Side-chain replacements in a minibinder for a GatB/YqeY protein

The target is a bacterial GatB/YqeY domain-containing protein: MSKLDQLNQDMKTAMKQKDKETLSTVRMLKSALQTEQINKGEELSEEEELTILAREKKQRLESLNEFKAAGRDDLVLKLEKELSVVNNYLPAQLSEDEVRTIVQETIAQTQASSMQDMGKVMGALMPKVKGKADGSLVSSIVKEELNK

The starting binder has 67 residues: EREFIASIYARMEDLQRRAYGGGEDRAEVVRRFEAELDRLFRENRRQSRAIRAVRRRVKRVLAAARQ

In silico complex, binder last:
């Protein structure tokens, strides 16, 4: 069952329950997937769906941090509720330590030794971390480990 | 800045109520809100990170309502 199908079903459920906050969030996630599907001209793969949903999560986390810095706890609370909804469509998230372990294993597996090997390392990492960790975090950890 | 952000959020809430409420032409509702929100952002010359975050959210709310 695609994420778009799941979102459509959850939208109907939120309407019946009169859950305005969930409905609003689900509509925005559905819109993001539909836009990319239209641009592609065919159905999205599971990996493409996860990439788009991870982007939606990242944008909300960035906004949450800005509203925290601005002292807007009311908007922070609203975004936390939205993140709870988004997380329902993403796999369990990896901790920084878990990402670092996977990165170290992948560097060893690919025999990478320098930043020239960054592309090789990232390519081998994608199946292991896609949708489970922030891409910026993964990239920064790879850089740290390759510069040791 | 707090009052501006609050006003933008109130207008997004009104947009969602009217665009999805079934009593009005959704495309017309979206067009009017987009124009009004553009004016409000032009009149507010502040470019804080919070204002940019609100602007990003406005764009996504409008995009969702268009579909």
């Amino acid at each position: 069952m695609s994420k778009l199908d799941q979102l459509n079903q959850d939208m109907k459920t939120a309407m019946k329950q009169k859950d305005k906050e969930t409905l609003s969030t689900v509509r925005m996630l559905k819109s993001a997937l539909q836009t990319e599907q239209i641009n592609k001209g065919e159905e999205l793969s599971e990996e493409e769906e996860l990439t788009i949903l991870a982007r939606e999560k990242k944008q909300r986390l960035e906004s949450l941090n800005e509203f925290k810095a601005a002292g807007r706890d009311d908007l922070v609370l609203k975004l936390e509720k939205e993140l709870s909804v988004v997380n329902n469509y993403l796999p369990a998230q990896l901790s920084e330590d878990e990402v670092r372990t996977i990165v170290q294993e992948t560097i060893a597996q690919t025999q990478a030794s320098s930043m020239q090997d960054m592309g090789k390392v990232m390519g081998a990492l994608m199946p292991k971390v896609k949708g489970k960790a922030d891409g910026s975090l993964v990239s920064s950890i790879v850089k740290e480990e390759l510069n040791k | 800045e707090r009052e501006f952000i609050a006003s933008i959020y109130a207008r997004m809430e009104d947009l969602q109520r009217r665009a999805y409420g079934g009593g009005e032409d959704r495309a017309e509702v979206v067009r009017r809100f987009e124009a009004e929100l553009d004016r409000l952002f032009r009149e507010n010359r502040r470019q804080s990170r919070a204002i940019r975050a609100v602007r990003r959210r406005v764009k996504r709310v409008l995009a969702a309502a268009r579909q």

The site is mostly helical, spanning target residues S24 to T35 and E56 to E82, with a loop at G71 and R72. The binder meets it with helices 1 and 3. All structures and binding outcomes here come from computation, not measurement. Each step makes one replacement in the incumbent, the best binder so far.

1. Problem: Binder Q16, in helix 1, hydrogen-bonds to target S24. Is Q16Y a good idea or a bad idea for binding? Solution: A bad idea; predicted binding drops sharply. No reliable pose emerges, perhaps because the rigid ring cannot reproduce glutamine's hydrogen bond.

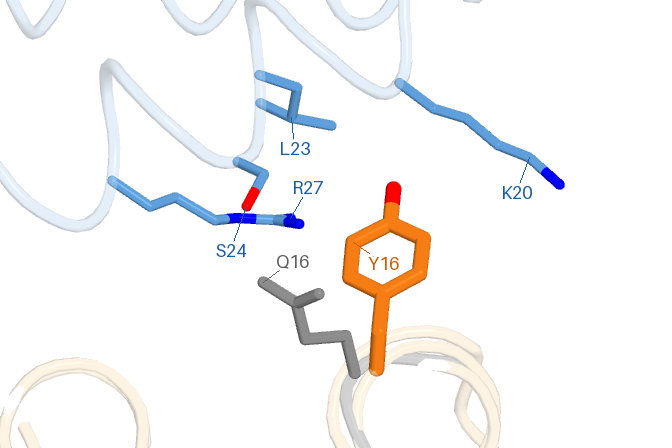
Q16Y is overlaid on the incumbent's pose near target K20, S24 and R27, with the old side chain gray, the new one orange and target residues blue. In every panel, a dashed line is a polar contact in that particular model; only those that persist from model to model count as bonds in the text.

2. Problem: Binder V61, in helix 3, only grazes target M28. Which tag fits V61L: better, worse or tie? Solution: Worse, by prediction. The binder's placement becomes uncertain, and there may be too little room for a longer side chain.

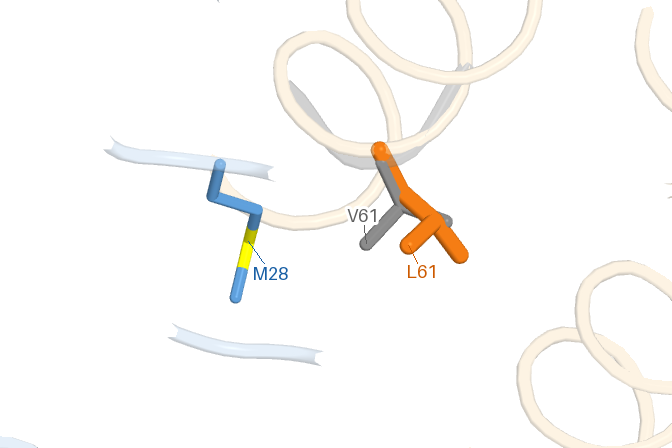
V61L is overlaid on the incumbent's pose beside target M28.

3. Problem: Binder Y9, in helix 1, rests against target L75 and K78. Is the Y9Q variant a weaker or stronger partner? Solution: Much weaker, the prediction says, with no dependable pose. The ring probably covers leucine and the hydrocarbon stem of lysine in a way that polar glutamine cannot.

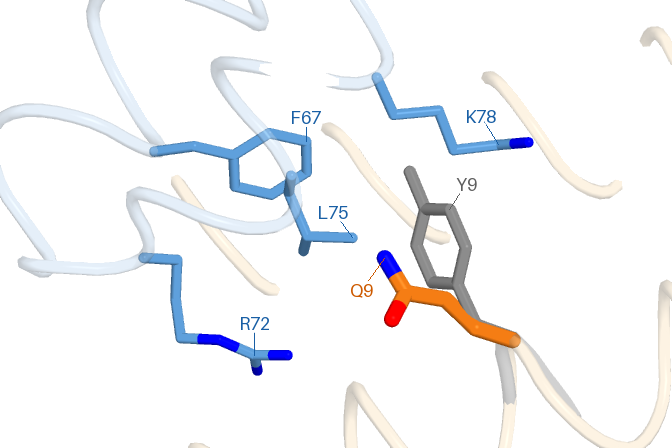
Y9Q is overlaid on the incumbent's pose near target F67, R72, L75 and K78.

4. Problem: Serine offers a hydroxyl in place of the binder amide that bonds to target S24. Does Q16S improve recognition? Solution: No, predicted recognition worsens greatly, and no clear arrangement is found. Serine can form hydrogen bonds but is probably too short to make this one.

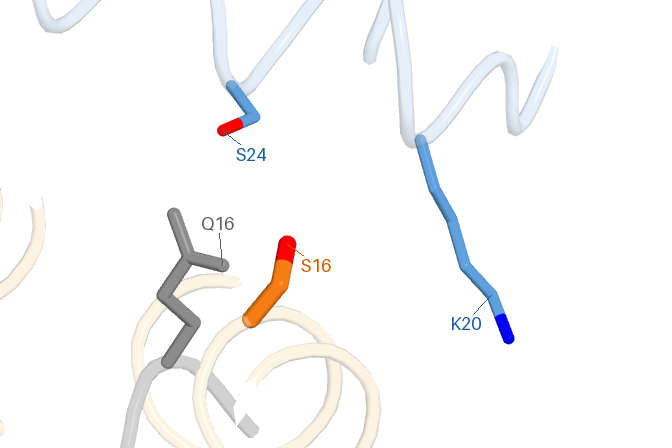
Q16S is shown with target K20 and S24.

5. Problem: Binder R57, in helix 3, forms a salt bridge with target E82 but lies near the target's positive R60 and K78. Does R57L leave binding unchanged? Solution: No, computed binding falls steeply, leaving no trustworthy pose. Losing the polar link to E82 may cost more than easing the repulsion gains.

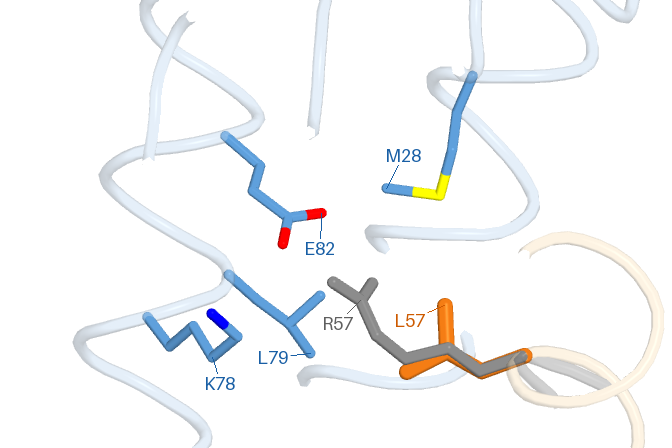
R57L is overlaid on the incumbent's pose near target M28, K78, L79 and E82.

6. Problem: The binder's terminal Q67 touches target S31 and hydrogen-bonds to T35. Does Q67H give the target a stronger partner than the incumbent? Solution: No, a roughly equivalent one in prediction, so Q67 stays. Histidine keeps the S31 contact and shifts the hydrogen bond to target Q34, while binder R60 and A64 gain contacts with target M28 and R27, respectively. One polar contact seems to substitute for another.

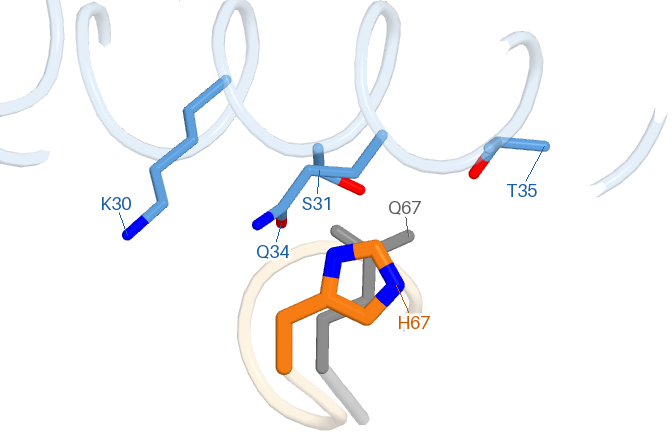
Q67H is shown with target S31, Q34 and T35.

7. Problem: Q16A trims the binder's partner for target S24 to a methyl group. Good idea or bad idea? Solution: A bad idea; modelled binding is far weaker and the pose unresolved. With tyrosine, serine and alanine all falling short, the position appears to need both glutamine's reach and its polar tip.

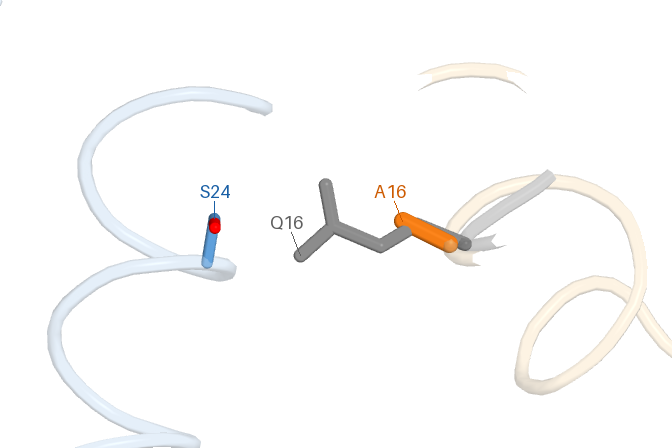
Q16A is overlaid on the incumbent's pose beside target S24.

8. Problem: Binder A64, late in helix 3, sits against target M28. Is A64F better, worse or a tie? Solution: Far worse, as computed, with no convincing complex. The helices probably approach too closely here to admit a phenyl ring.

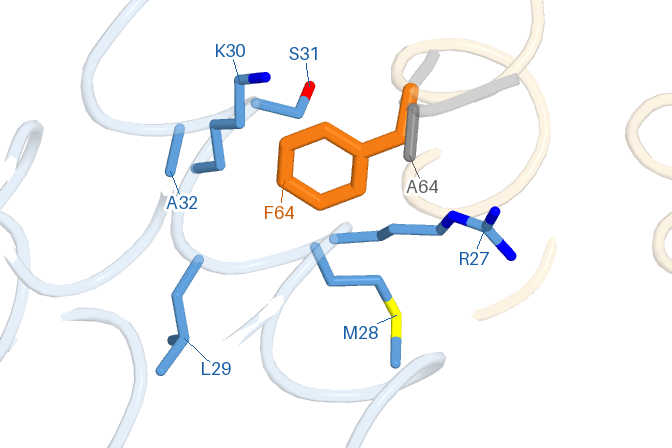
A64F is overlaid on the incumbent's pose along target R27 to A32.

9. Problem: Binder A63, in helix 3, scarcely reaches target S31. Does A63R make a weaker or stronger partner? Solution: Stronger, by prediction, and it becomes the incumbent. Arginine hydrogen-bonds to S31 and lies against target A32, so its length plausibly spans a gap that alanine leaves open.

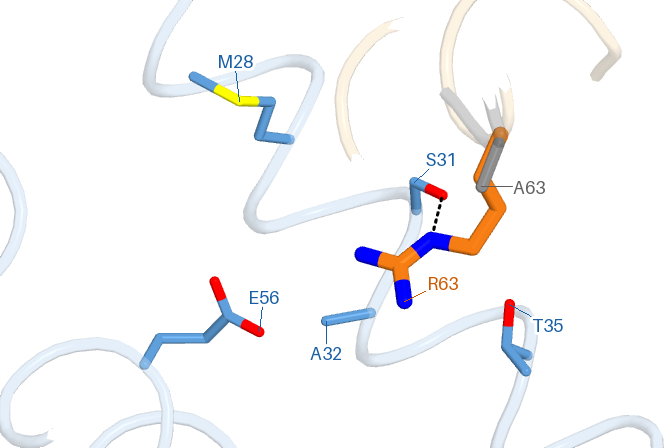
A63R is shown with target S31, A32 and E56.

10. Problem: Binder A50, in helix 3, contacts target F67. Does A50V improve recognition? Solution: Yes, predicted recognition improves, and V50 is carried forward. Valine still meets F67, probably fitting the ring more snugly. Elsewhere, binder I5 and R57 gain contacts with target L75 and L79, and binder E13 pairs with target K20, so a wider settling of the interface may contribute.

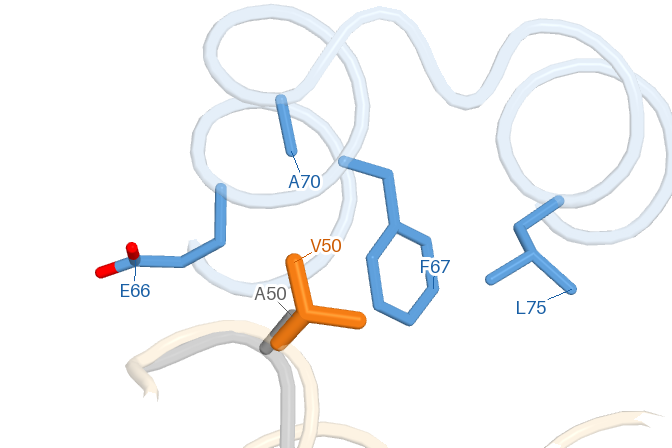
A50V is shown with target E66, F67, A70 and L75.

11. Problem: Binder R57 now touches target L79 and pairs with E82, still close to the target's R60. Does R57Q leave binding unchanged? Solution: No, computed binding goes up, and Q57 joins the incumbent. Glutamine hydrogen-bonds to E82 and meets target M28. Binder R60 and R63 gain contacts with target M28 and S31, although binder E13 loses its salt bridge. Unlike the earlier leucine, glutamine removes the charge while keeping a polar link to E82, which may explain the difference.

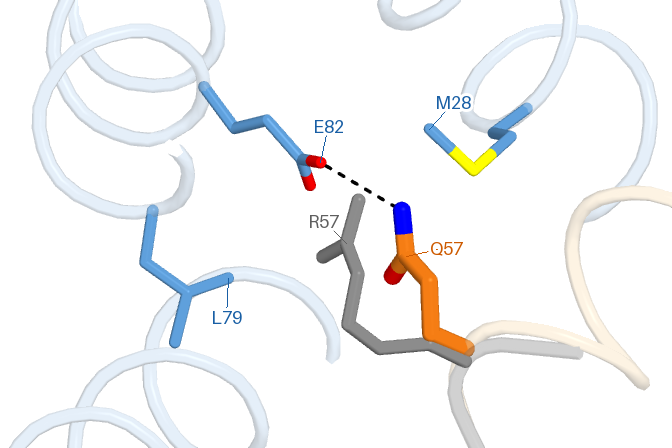
R57Q is shown with target M28, L79 and E82.

12. Problem: Binder V50 leans on target F67. Does V50R give a stronger partner than the incumbent? Solution: No, a far weaker one is predicted. Arginine touches target F67 and A70, and binder R49 gains a salt bridge with target E66, but binder I5 leaves target L75. A long, charged side chain probably suits this nonpolar patch poorly.

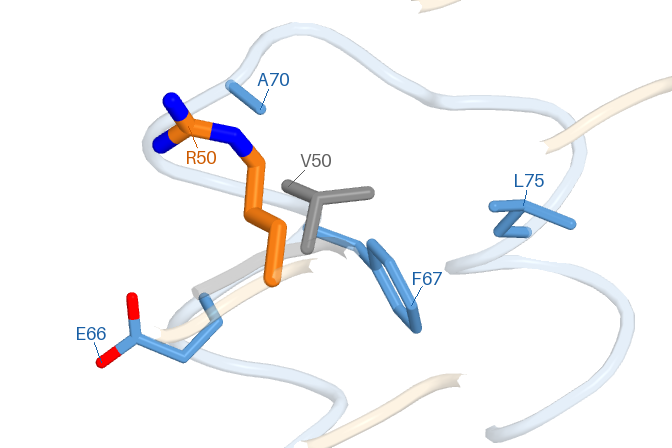
V50R is shown with target E66, F67, A70 and L75.

13. Problem: Binder R63 now hydrogen-bonds to target S31, touches A32 and forms a salt bridge with E56. Is R63A a good idea or a bad idea? Solution: Neither, really; predicted binding holds about steady, and R63 stays. Alanine retains only a backbone hydrogen bond to S31. The contacts do not explain why arginine helps in step 9 yet is dispensable here.

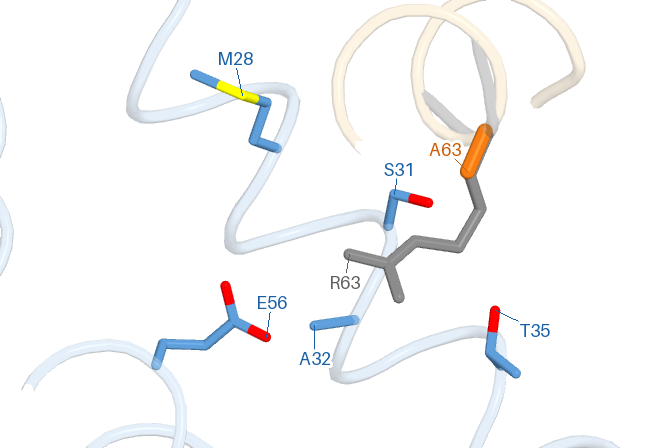
R63A is shown with target S31, A32 and E56.

14. Problem: Binder Y20, in helix 1, lies against target R27. Which tag fits Y20D: better, worse or tie? Solution: Worse, in the prediction, even though aspartate forms a salt bridge with R27. An ion pair competing with water may be worth less than a broad ring laid against arginine.

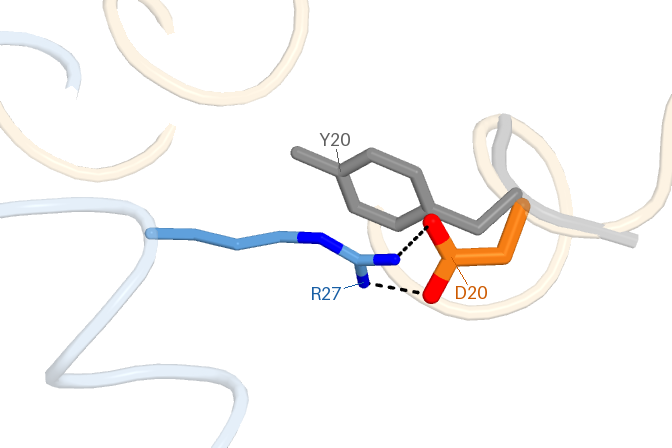
Y20D is shown with target R27.

15. Problem: Binder R2, early in helix 1, touches the like-charged target R72. Is the R2A variant a weaker or stronger partner? Solution: Apparently neither, as modelled, and the incumbent stands. Alanine hardly reaches R72, so lost contact may offset reduced repulsion.

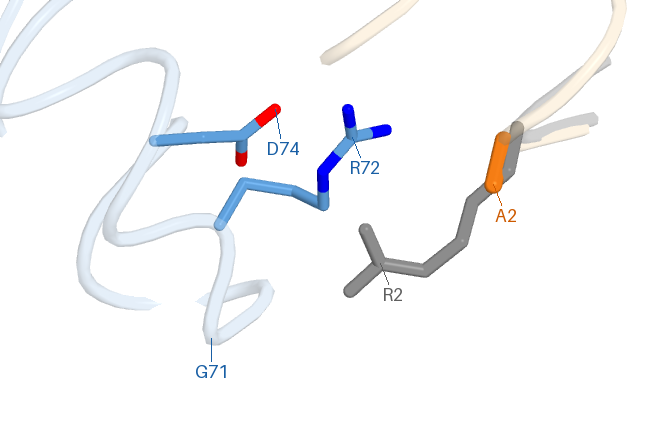
R2A is shown with target G71, R72 and D74.

16. Problem: R2Y puts an uncharged ring where the binder's arginine meets target R72. Does recognition improve? Solution: No; predicted recognition is essentially unaffected, and R2 stays. Tyrosine keeps the contact without the repulsion, so this tie suggests that the position simply contributes little.

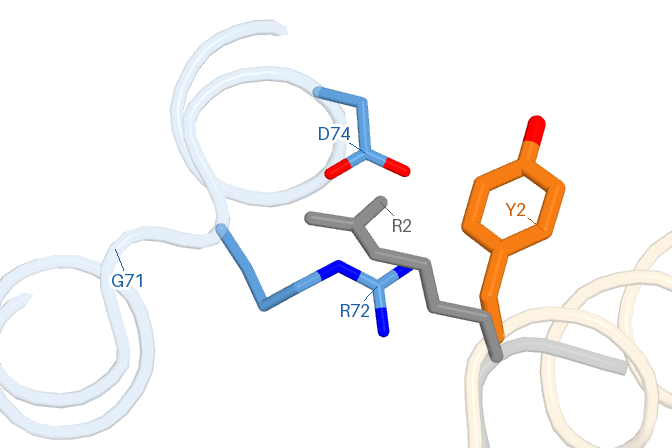
R2Y is shown with target G71, R72 and D74.

17. Problem: Binder A53, in helix 3, nestles against target S63 and F67. Does A53I leave binding unchanged? Solution: Yes, computed binding is about the same, and A53 stays. Isoleucine also reaches target E66, and binder R2, R49 and R60 gain polar links to target D74, E66 and Q59. However, binder V54 leaves F67 and binder R63 loses its backbone hydrogen bond to target S31, so gains and losses may cancel.

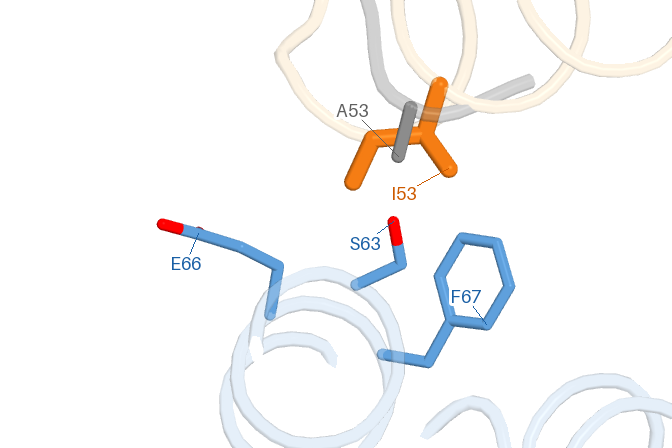
A53I is shown with target S63, E66 and F67.

The best design overall is A50V+R57Q+A63R, predicted to bind far better than the start and with a confidently modelled interface: EREFIASIYARMEDLQRRAYGGGEDRAEVVRRFEAELDRLFRENRRQSRVIRAVRRQVKRVLRAARQ

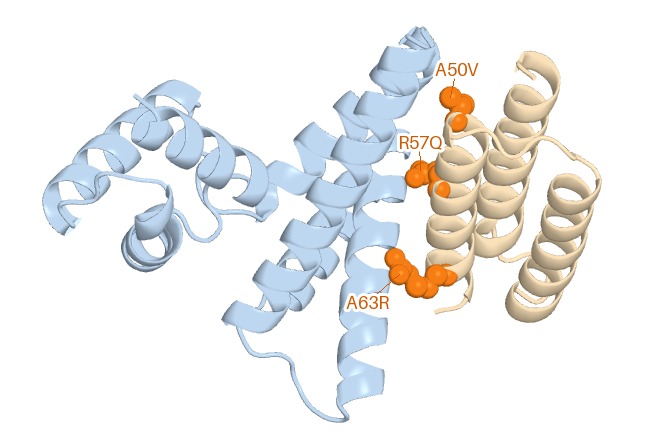
The final complex has the target in pale blue and the binder in pale orange, with side chains that differ from the start as orange spheres.

On binder helix 1, the predictions favor tyrosine at 9 against target L75 and K78, glutamine at 16 to reach target S24, and tyrosine at 20 against target R27. On helix 3, they favor compact, nonpolar valine at 50 against target F67, and neutral, polar glutamine at 57 to bond with target E82. Arginine at binder position 63 helps in one background but ties with alanine later, while positions 2, 53 and 67 tolerate the replacements tried.

The predictions argue against extra bulk at binder positions 61 and 64, arginine at 50 and leucine at 57. They also disfavor replacing Q16 with a shorter or aromatic residue, or trading the rings at 9 and 20 for smaller polar groups, even when a salt bridge results.